Q: The target is a lipocalin-like domain-containing protein from Halomonadaceae: MTTTNATQAITAEALSGHWTLARFVYRWPDGRELAPLGAARGQLIYLTASDDQPGRMAVQVVAAERPPLDPSDEASLVAHFRSGFAYGGRWSLENATVHHDVDIASLAFWQGARLSRAVTLENGRLRLSTDEPSPQLPEGGYTTVLEWRR

The starting binder is a nanobody: EVQLVESGGGLVQPGGSLRLSCAASGFTSFNNDMYWVRQAPGKGLEWVSEINLDTGETKYPQSVRGRFTISRDNAKNTLYLQMNSLRPEDTAVYYCAKIVEDDWNPLQGRPREVRGQGTLVTVSS

Predicted structure:
Amino acid sequence: MTTTNATQAITAEALSGHWTLARFVYRWPDGRELAPLGAARGQLIYLTASDDQPGRMAVQVVAAERPPLDPSDEASLVAHFRSGFAYGGRWSLENATVHHDVDIASLAFWQGARLSRAVTLENGRLRLSTDEPSPQLPEGGYTTVLEWRR
Amino acid sequence: EVQLVESGGGLVQPGGSLRLSCAASGFTSFNNDMYWVRQAPGKGLEWVSEINLDTGETKYPQSVRGRFTISRDNAKNTLYLQMNSLRPEDTAVYYCAKIVEDDWNPLQGRPREVRGQGTLVTVSS
């Protein structure tokens, strides 16, 4: 018998349940990283389909230290809004790609979109990632990485 | 607005040491990593150190590991790069830098790099 740390099988059952955010970064090939929300907190929930309900997902992520919210100060509203996001909808798994078909979101332009992520599951850590172009940096694109734990 | 001003460059002999300074202002509440990058003549940018301002964690590429040390004086909002055992291939313009995110879509951000004017380090006999 072996207790290897090899990549775990990626199935709807393996992804189902509650996940706690461990890490949210942009990562460049040269090793640089940027945490767009700094130290962030979050949860991700996958519910598998049942006889009368399609599979559902929800995600919430906020900066651990959010800017103060002063309703009379529009700059504070913008800063507070930028310190987190949330969305939910249906989900499906196609090989090692998960699709989030968004129907409710804190950023309205996500509604109706399909957000797709490469999936790895290793040592009890779920990683969802997407390569992004970055024409404003000479190094080219980066990878958005969210790591989740149970 | 993030503003960065480097200083401390100069001419140094191989094997020597030099400390660069970066005065930083315009710090944001999310407090991200800051780093030093360098550009040798005719070459692209190469990062040479990174510090996480929240945790104090540092990272270095193999080319400078053990020779360069990044640090920060929180009271003075100053970032430092201590460079020891300098070699001719370390000759470059050195910049302190911060990648900033201007887009309110954090999953598909459009980050951009903010650098100062740079400070020249020449390692030569």

Where do they meet?

A: Mainly along the binder's CDR3, which lies against target aromatics including F24, Y26, W28, F85, W110 and Y142. CDR1 reaches target R32 and L37. Numbering is sequential along each chain, not by an antibody scheme. All structures and outcomes here are computed rather than measured, and may be mistaken.

Q: With the start as template, does replacing F with Y at position 30, R with H at 110 and P with G at 111 weaken or strengthen binding?

A: It weakens predicted binding. In the template, CDR1's F30 rests on target L37, A63, P67 and S83. In CDR3, R110 grazes the target, while P111 meets target Y26, W28 and Y142. Glycine may sacrifice that packing, but the variant has no reliable pose.

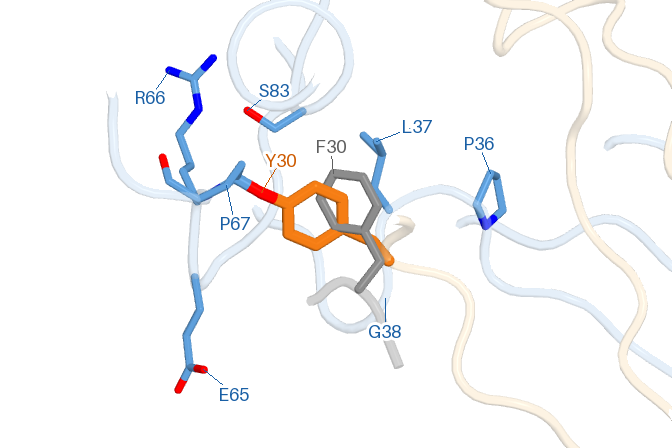
F to Y at position 30 near target L37 and P67, with the old side chain gray, the new orange and target residues blue. In every panel, a dashed line is a polar contact in that particular model; the text goes by what most predictions agree on, which may be fewer bonds.

Q: Should I expect N to Y at position 105 and P to Y at 106 to leave binding intact, or change it?

A: Expect a large change for the worse. In CDR3, N105 touches target F109 and W110, while P106 sits against target F24 and F85, its backbone hydrogen-bonding to Y26. Two bulky rings may not fit there, though their placement is uncertain.

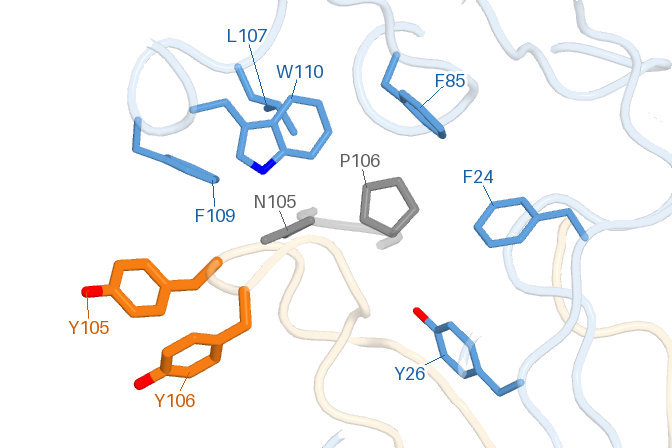
Tyrosines at positions 105 and 106, overlaid on the template pose near target F85 and W110.

Q: Is this binder improved by N to D at position 32, Y to R at 35 and G to N at 109?

A: It appears not; predicted binding worsens. In CDR1, N32 has no stable partner and Y35 leans on target R32, which could repel an arginine. CDR3's G109 hydrogen-bonds through its backbone to target Y26 and Y142. Without a dependable pose, the cause stays open.

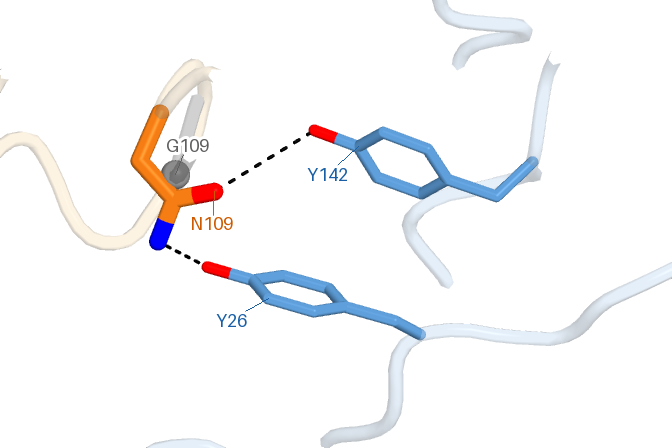
G to N at position 109, near target Y26 and Y142.

Q: What's the verdict on F to W at position 30?

A: Neutral, with predicted binding about unchanged, so the template stays. The larger ring keeps target L37 and trades A63, P67 and S83 for P36, suggesting that phenylalanine's exact fit is dispensable.

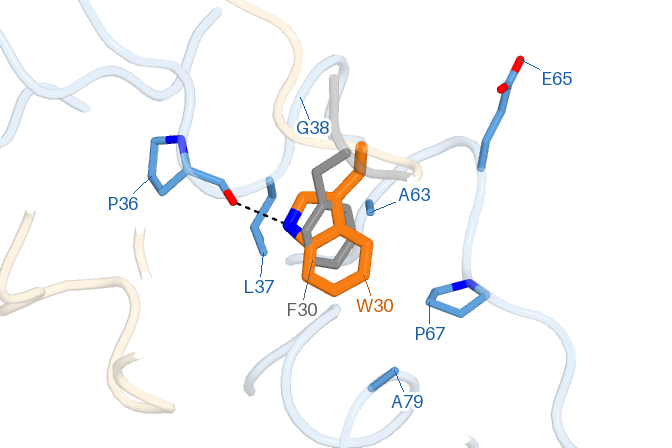
F to W at position 30, near target P36 and L37.

Q: Will Y to W at position 35 and I to E at 99 let the binder engage more strongly?

A: No, less strongly in the prediction, and with no clear pose. Y35 normally contacts target R32, and CDR3's I99 covers target W28 and L34. Burying a charge against those nonpolar groups is probably costly, though the tryptophan may contribute.

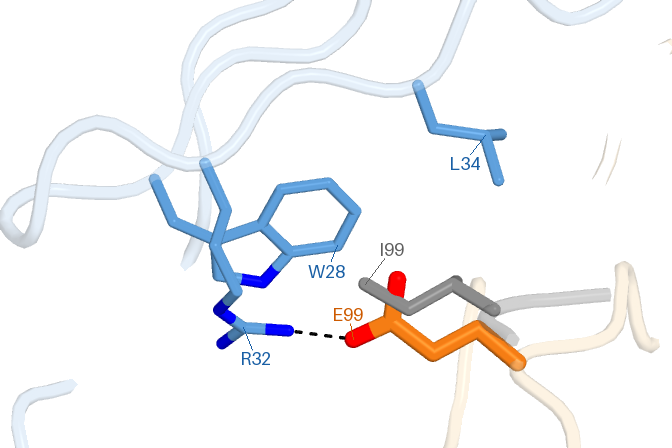
I to E at position 99, near target W28 and L34.

Q: Does the variant with N to I at position 105 and Q to V at 108 lose or gain affinity?

A: It loses predicted affinity. These CDR3 amides meet target F109 and W110, and target E132, respectively. Branched, nonpolar replacements might strain the loop, but their contacts are unresolved.

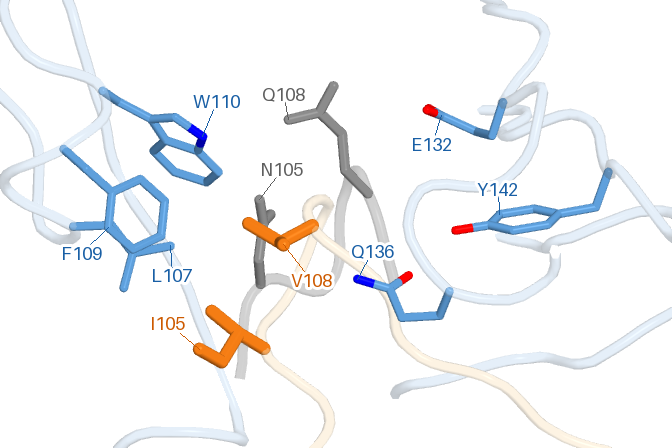
N to I at position 105 and Q to V at 108, near target F109 and E132.

Q: Does replacing D with R at position 102, Q with Y at 108 and E with Y at 113 weaken or strengthen binding?

A: It greatly weakens predicted binding, leaving no trustworthy pose. Within CDR3, D102 only brushes target R82, Q108 meets target E132, and E113 forms a salt bridge with target R32. Tyrosine cannot keep that charge pair, which may be part of the cost.

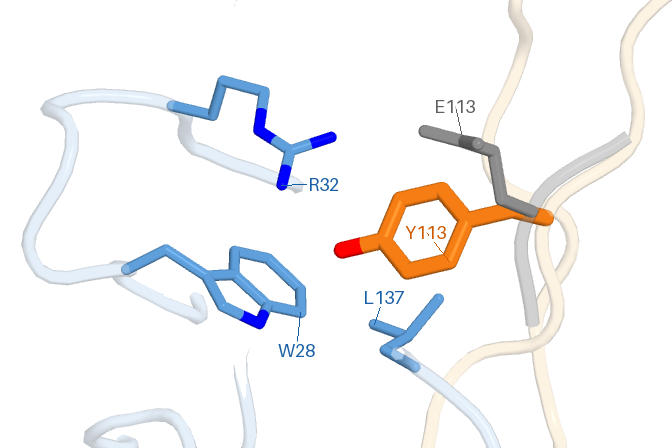
E to Y at position 113, overlaid on the template pose near target W28 and R32.

Q: Should N to L at position 32 and R to K at 110 leave binding intact, or change it?

A: They are predicted to leave it intact, and neither is kept. Binder position 32 still lacks a steady partner, and lysine drops arginine's faint contact with target Q136 and Y142. Binder F30 gains a backbone hydrogen bond with target G38, without evident benefit.

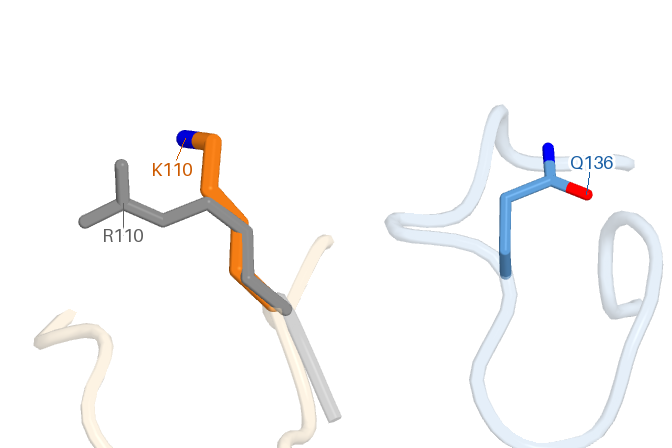
R to K at position 110, near target Q136.

Q: Is the binder improved by R to Q at position 110?

A: It appears not; predicted binding holds steady, and the template stays. Glutamine merely skims target P133 and P135 instead of Q136 and Y142, so the positive charge seems unnecessary.

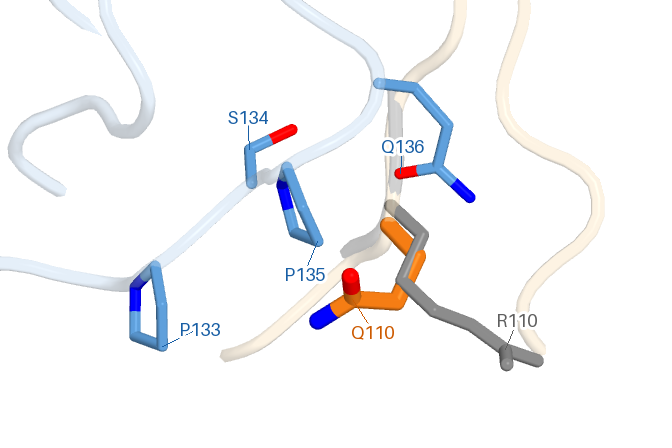
R to Q at position 110, near target P133 and P135.

Q: What's the verdict on F to L at position 30, E to R at 101 and G to L at 109?

A: Unfavourable, with weaker predicted binding. The ring beside target L37 goes, and a CDR3 charge that grazes target Y26 is reversed. Leucine at 109 might crowd the backbone's approach to target Y26 and Y142, but no firm pose shows this.

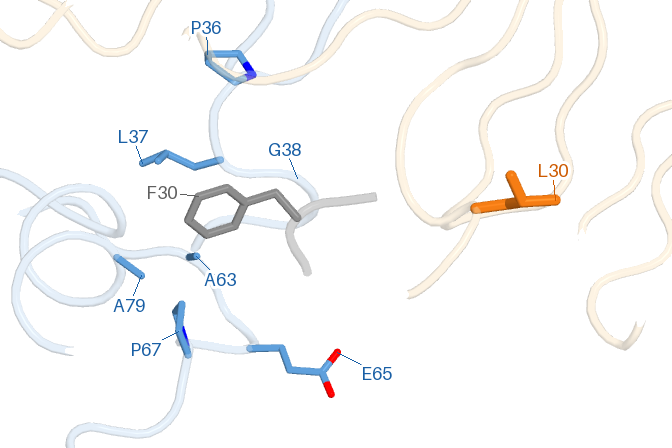
F to L at position 30, overlaid on the template pose near target L37 and P67.

Q: Will D to L at position 102, G to P at 109 and R to D at 110 make it engage more strongly?

A: No, far less strongly, as modelled. Binder D102 and R110 make only glancing contacts. Proline restricts the backbone and lacks an amide hydrogen, so it could disrupt G109's bonds to target Y26 and Y142. With three replacements and an uncertain pose, that remains an inference.

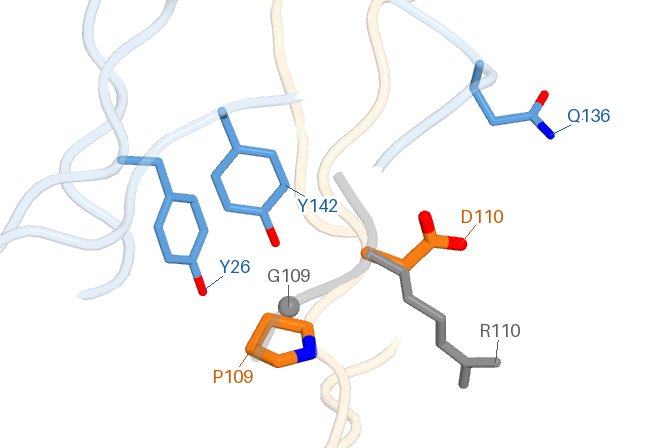
G to P at position 109 and R to D at 110, near target Y26 and Y142.

Q: Does P to I at position 111 lose or gain affinity?

A: It gains predicted affinity, and this variant becomes the template. Isoleucine keeps target W28 and Y142 and exchanges Y26 for S134. Binder E50 gains a hydrogen bond to target E33's backbone and binder P106 reaches target W110, although G109 loses its bond to target Y26. A larger hydrophobic side chain may fill this aromatic patch better.

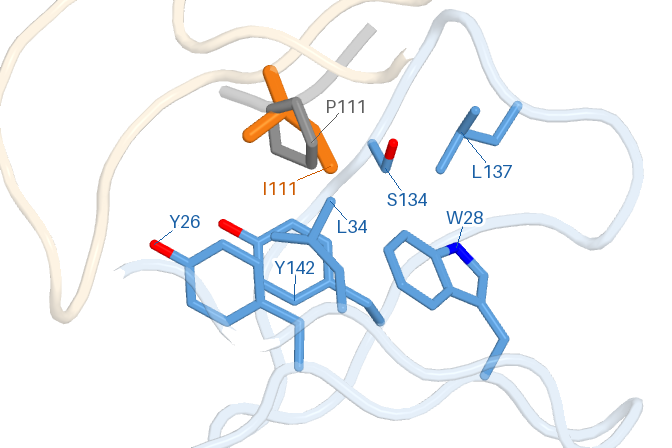
P to I at position 111, near target W28, S134 and Y142.

Q: Does replacing F with S at position 30 and D with I at 102 weaken or strengthen binding?

A: It strengthens predicted binding, and both carry forward. In this template, F30 lies against target L37, R82 and S83; serine instead hydrogen-bonds to target P36's backbone. Position 102 has no lasting contact before or after. The new bond is a plausible reason, but neither replacement is tested alone.

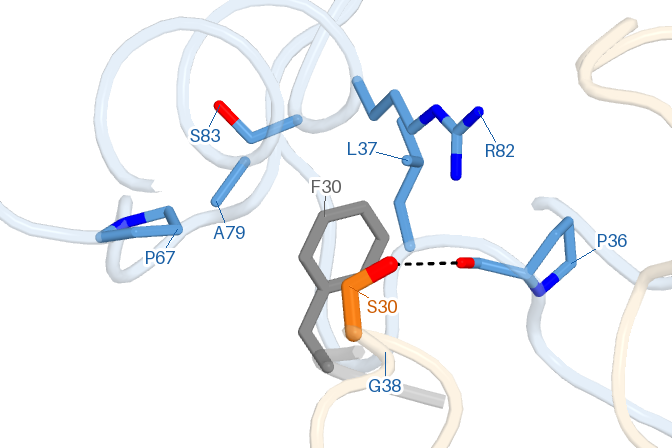
F to S at position 30, near target P36 and L37.

Q: Should I expect I to V at position 99 to leave binding intact, or change it?

A: Expect a change for the worse. Valine, one carbon smaller, keeps target L34 but loses W28. Elsewhere, binder N31 and P106 lose some packing, while I102 gains some and E101 pairs with target R82. Those gains apparently fail to offset the shorter reach.

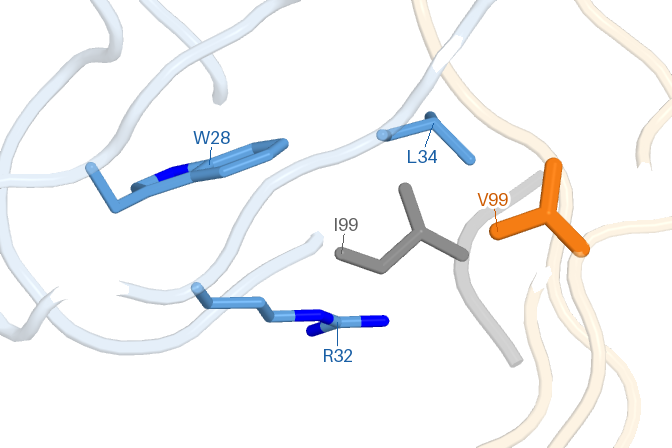
I to V at position 99, near target W28 and L34.

Q: Is the binder improved by W to F at position 104, N to S at 105 and I to P at 111?

A: It appears not; predicted binding worsens sharply, with no settled pose. In the template's CDR3, W104 contacts target R82 and L107, and N105 touches target F109. Both shrink, while proline undoes the earlier favourable replacement beside target W28 and Y142. Their effects cannot be separated.

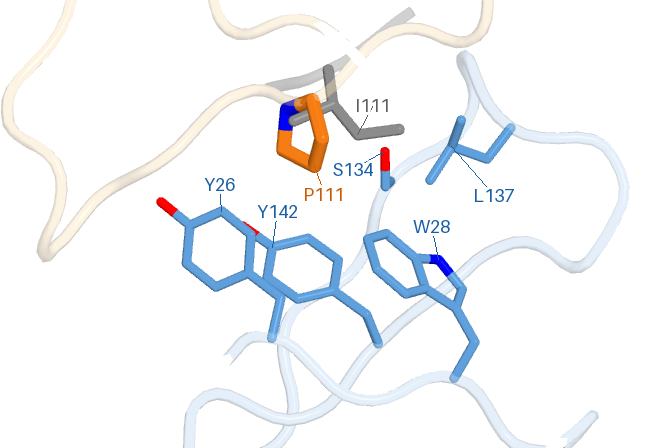
I to P at position 111, near target W28 and Y142.

Q: What's the verdict on D to V at position 33 and L to F at 107?

A: Very unfavourable, with much weaker predicted binding. CDR1's D33 touches target L34 and hydrogen-bonds to the backbone of A35, which valine's side chain cannot do. CDR3's L107 nestles among target F24, F85 and W110, its backbone bonded to T144. Phenylalanine might overfill that space, though the variant cannot be placed reliably.

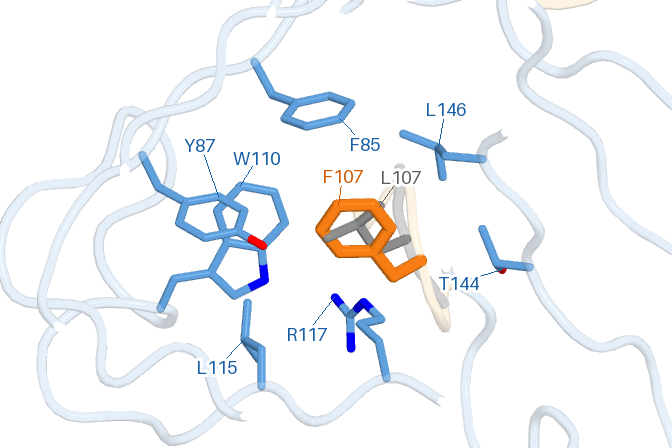
L to F at position 107, near target F85, W110 and T144.

Q: Will E to I at position 101, W to F at 104 and I to L at 111 let it engage more strongly?

A: Yes, more strongly by prediction, and all three are kept. Where E101 has no steady partner, isoleucine meets nonpolar target L34 and P36. F104 retains target R82 and swaps L107 for F81. L111 adds target Y26 to W28 and Y142, and binder G109 regains its bond to Y26. Better hydrophobic coverage may explain the joint gain.

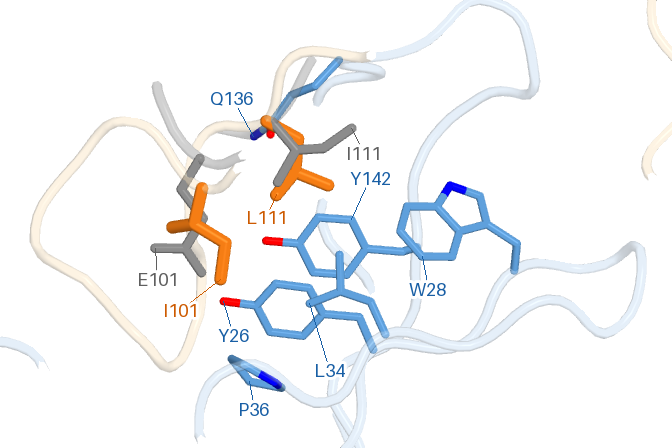
E to I at position 101 and I to L at 111, near target Y26, L34 and P36.

Q: Which variant ranks best overall?

A: That one, with S30, I101, I102, F104 and L111. Its predicted binding is far better than the start's, with moderate confidence in the interface.

Its sequence is: EVQLVESGGGLVQPGGSLRLSCAASGFTSSNNDMYWVRQAPGKGLEWVSEINLDTGETKYPQSVRGRFTISRDNAKNTLYLQMNSLRPEDTAVYYCAKIVIIDFNPLQGRLREVRGQGTLVTVSS

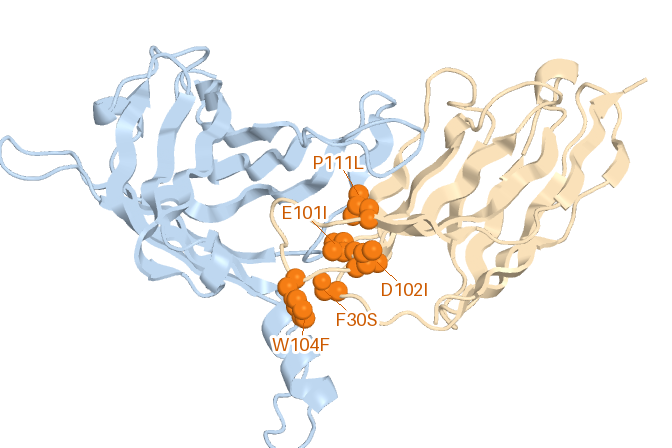
The whole complex, target pale blue and binder pale orange, with side chains differing from the start as orange spheres.

Q: What does this target want from a binder?

A: The predictions favour aliphatic side chains over target Y26, W28, L34 and P36: isoleucine at binder position 99, isoleucine or leucine at 111, and possibly isoleucine at 101. They retain an aromatic at 104, with N105, P106 and L107 against the target's rings. Polar anchors come from binder S30 and D33 bonding to the target backbone, G109's backbone bonding to its tyrosines, and E113 pairing with target R32. Binder position 110 tolerates lysine or glutamine.

They disfavour shortening binder residue 99 or keeping proline at 111. Charge at 99, bulky rings at 105 to 107, any side chain at 109, and removing the acids at 33 or 113 also look risky, though that evidence comes only from combined replacements.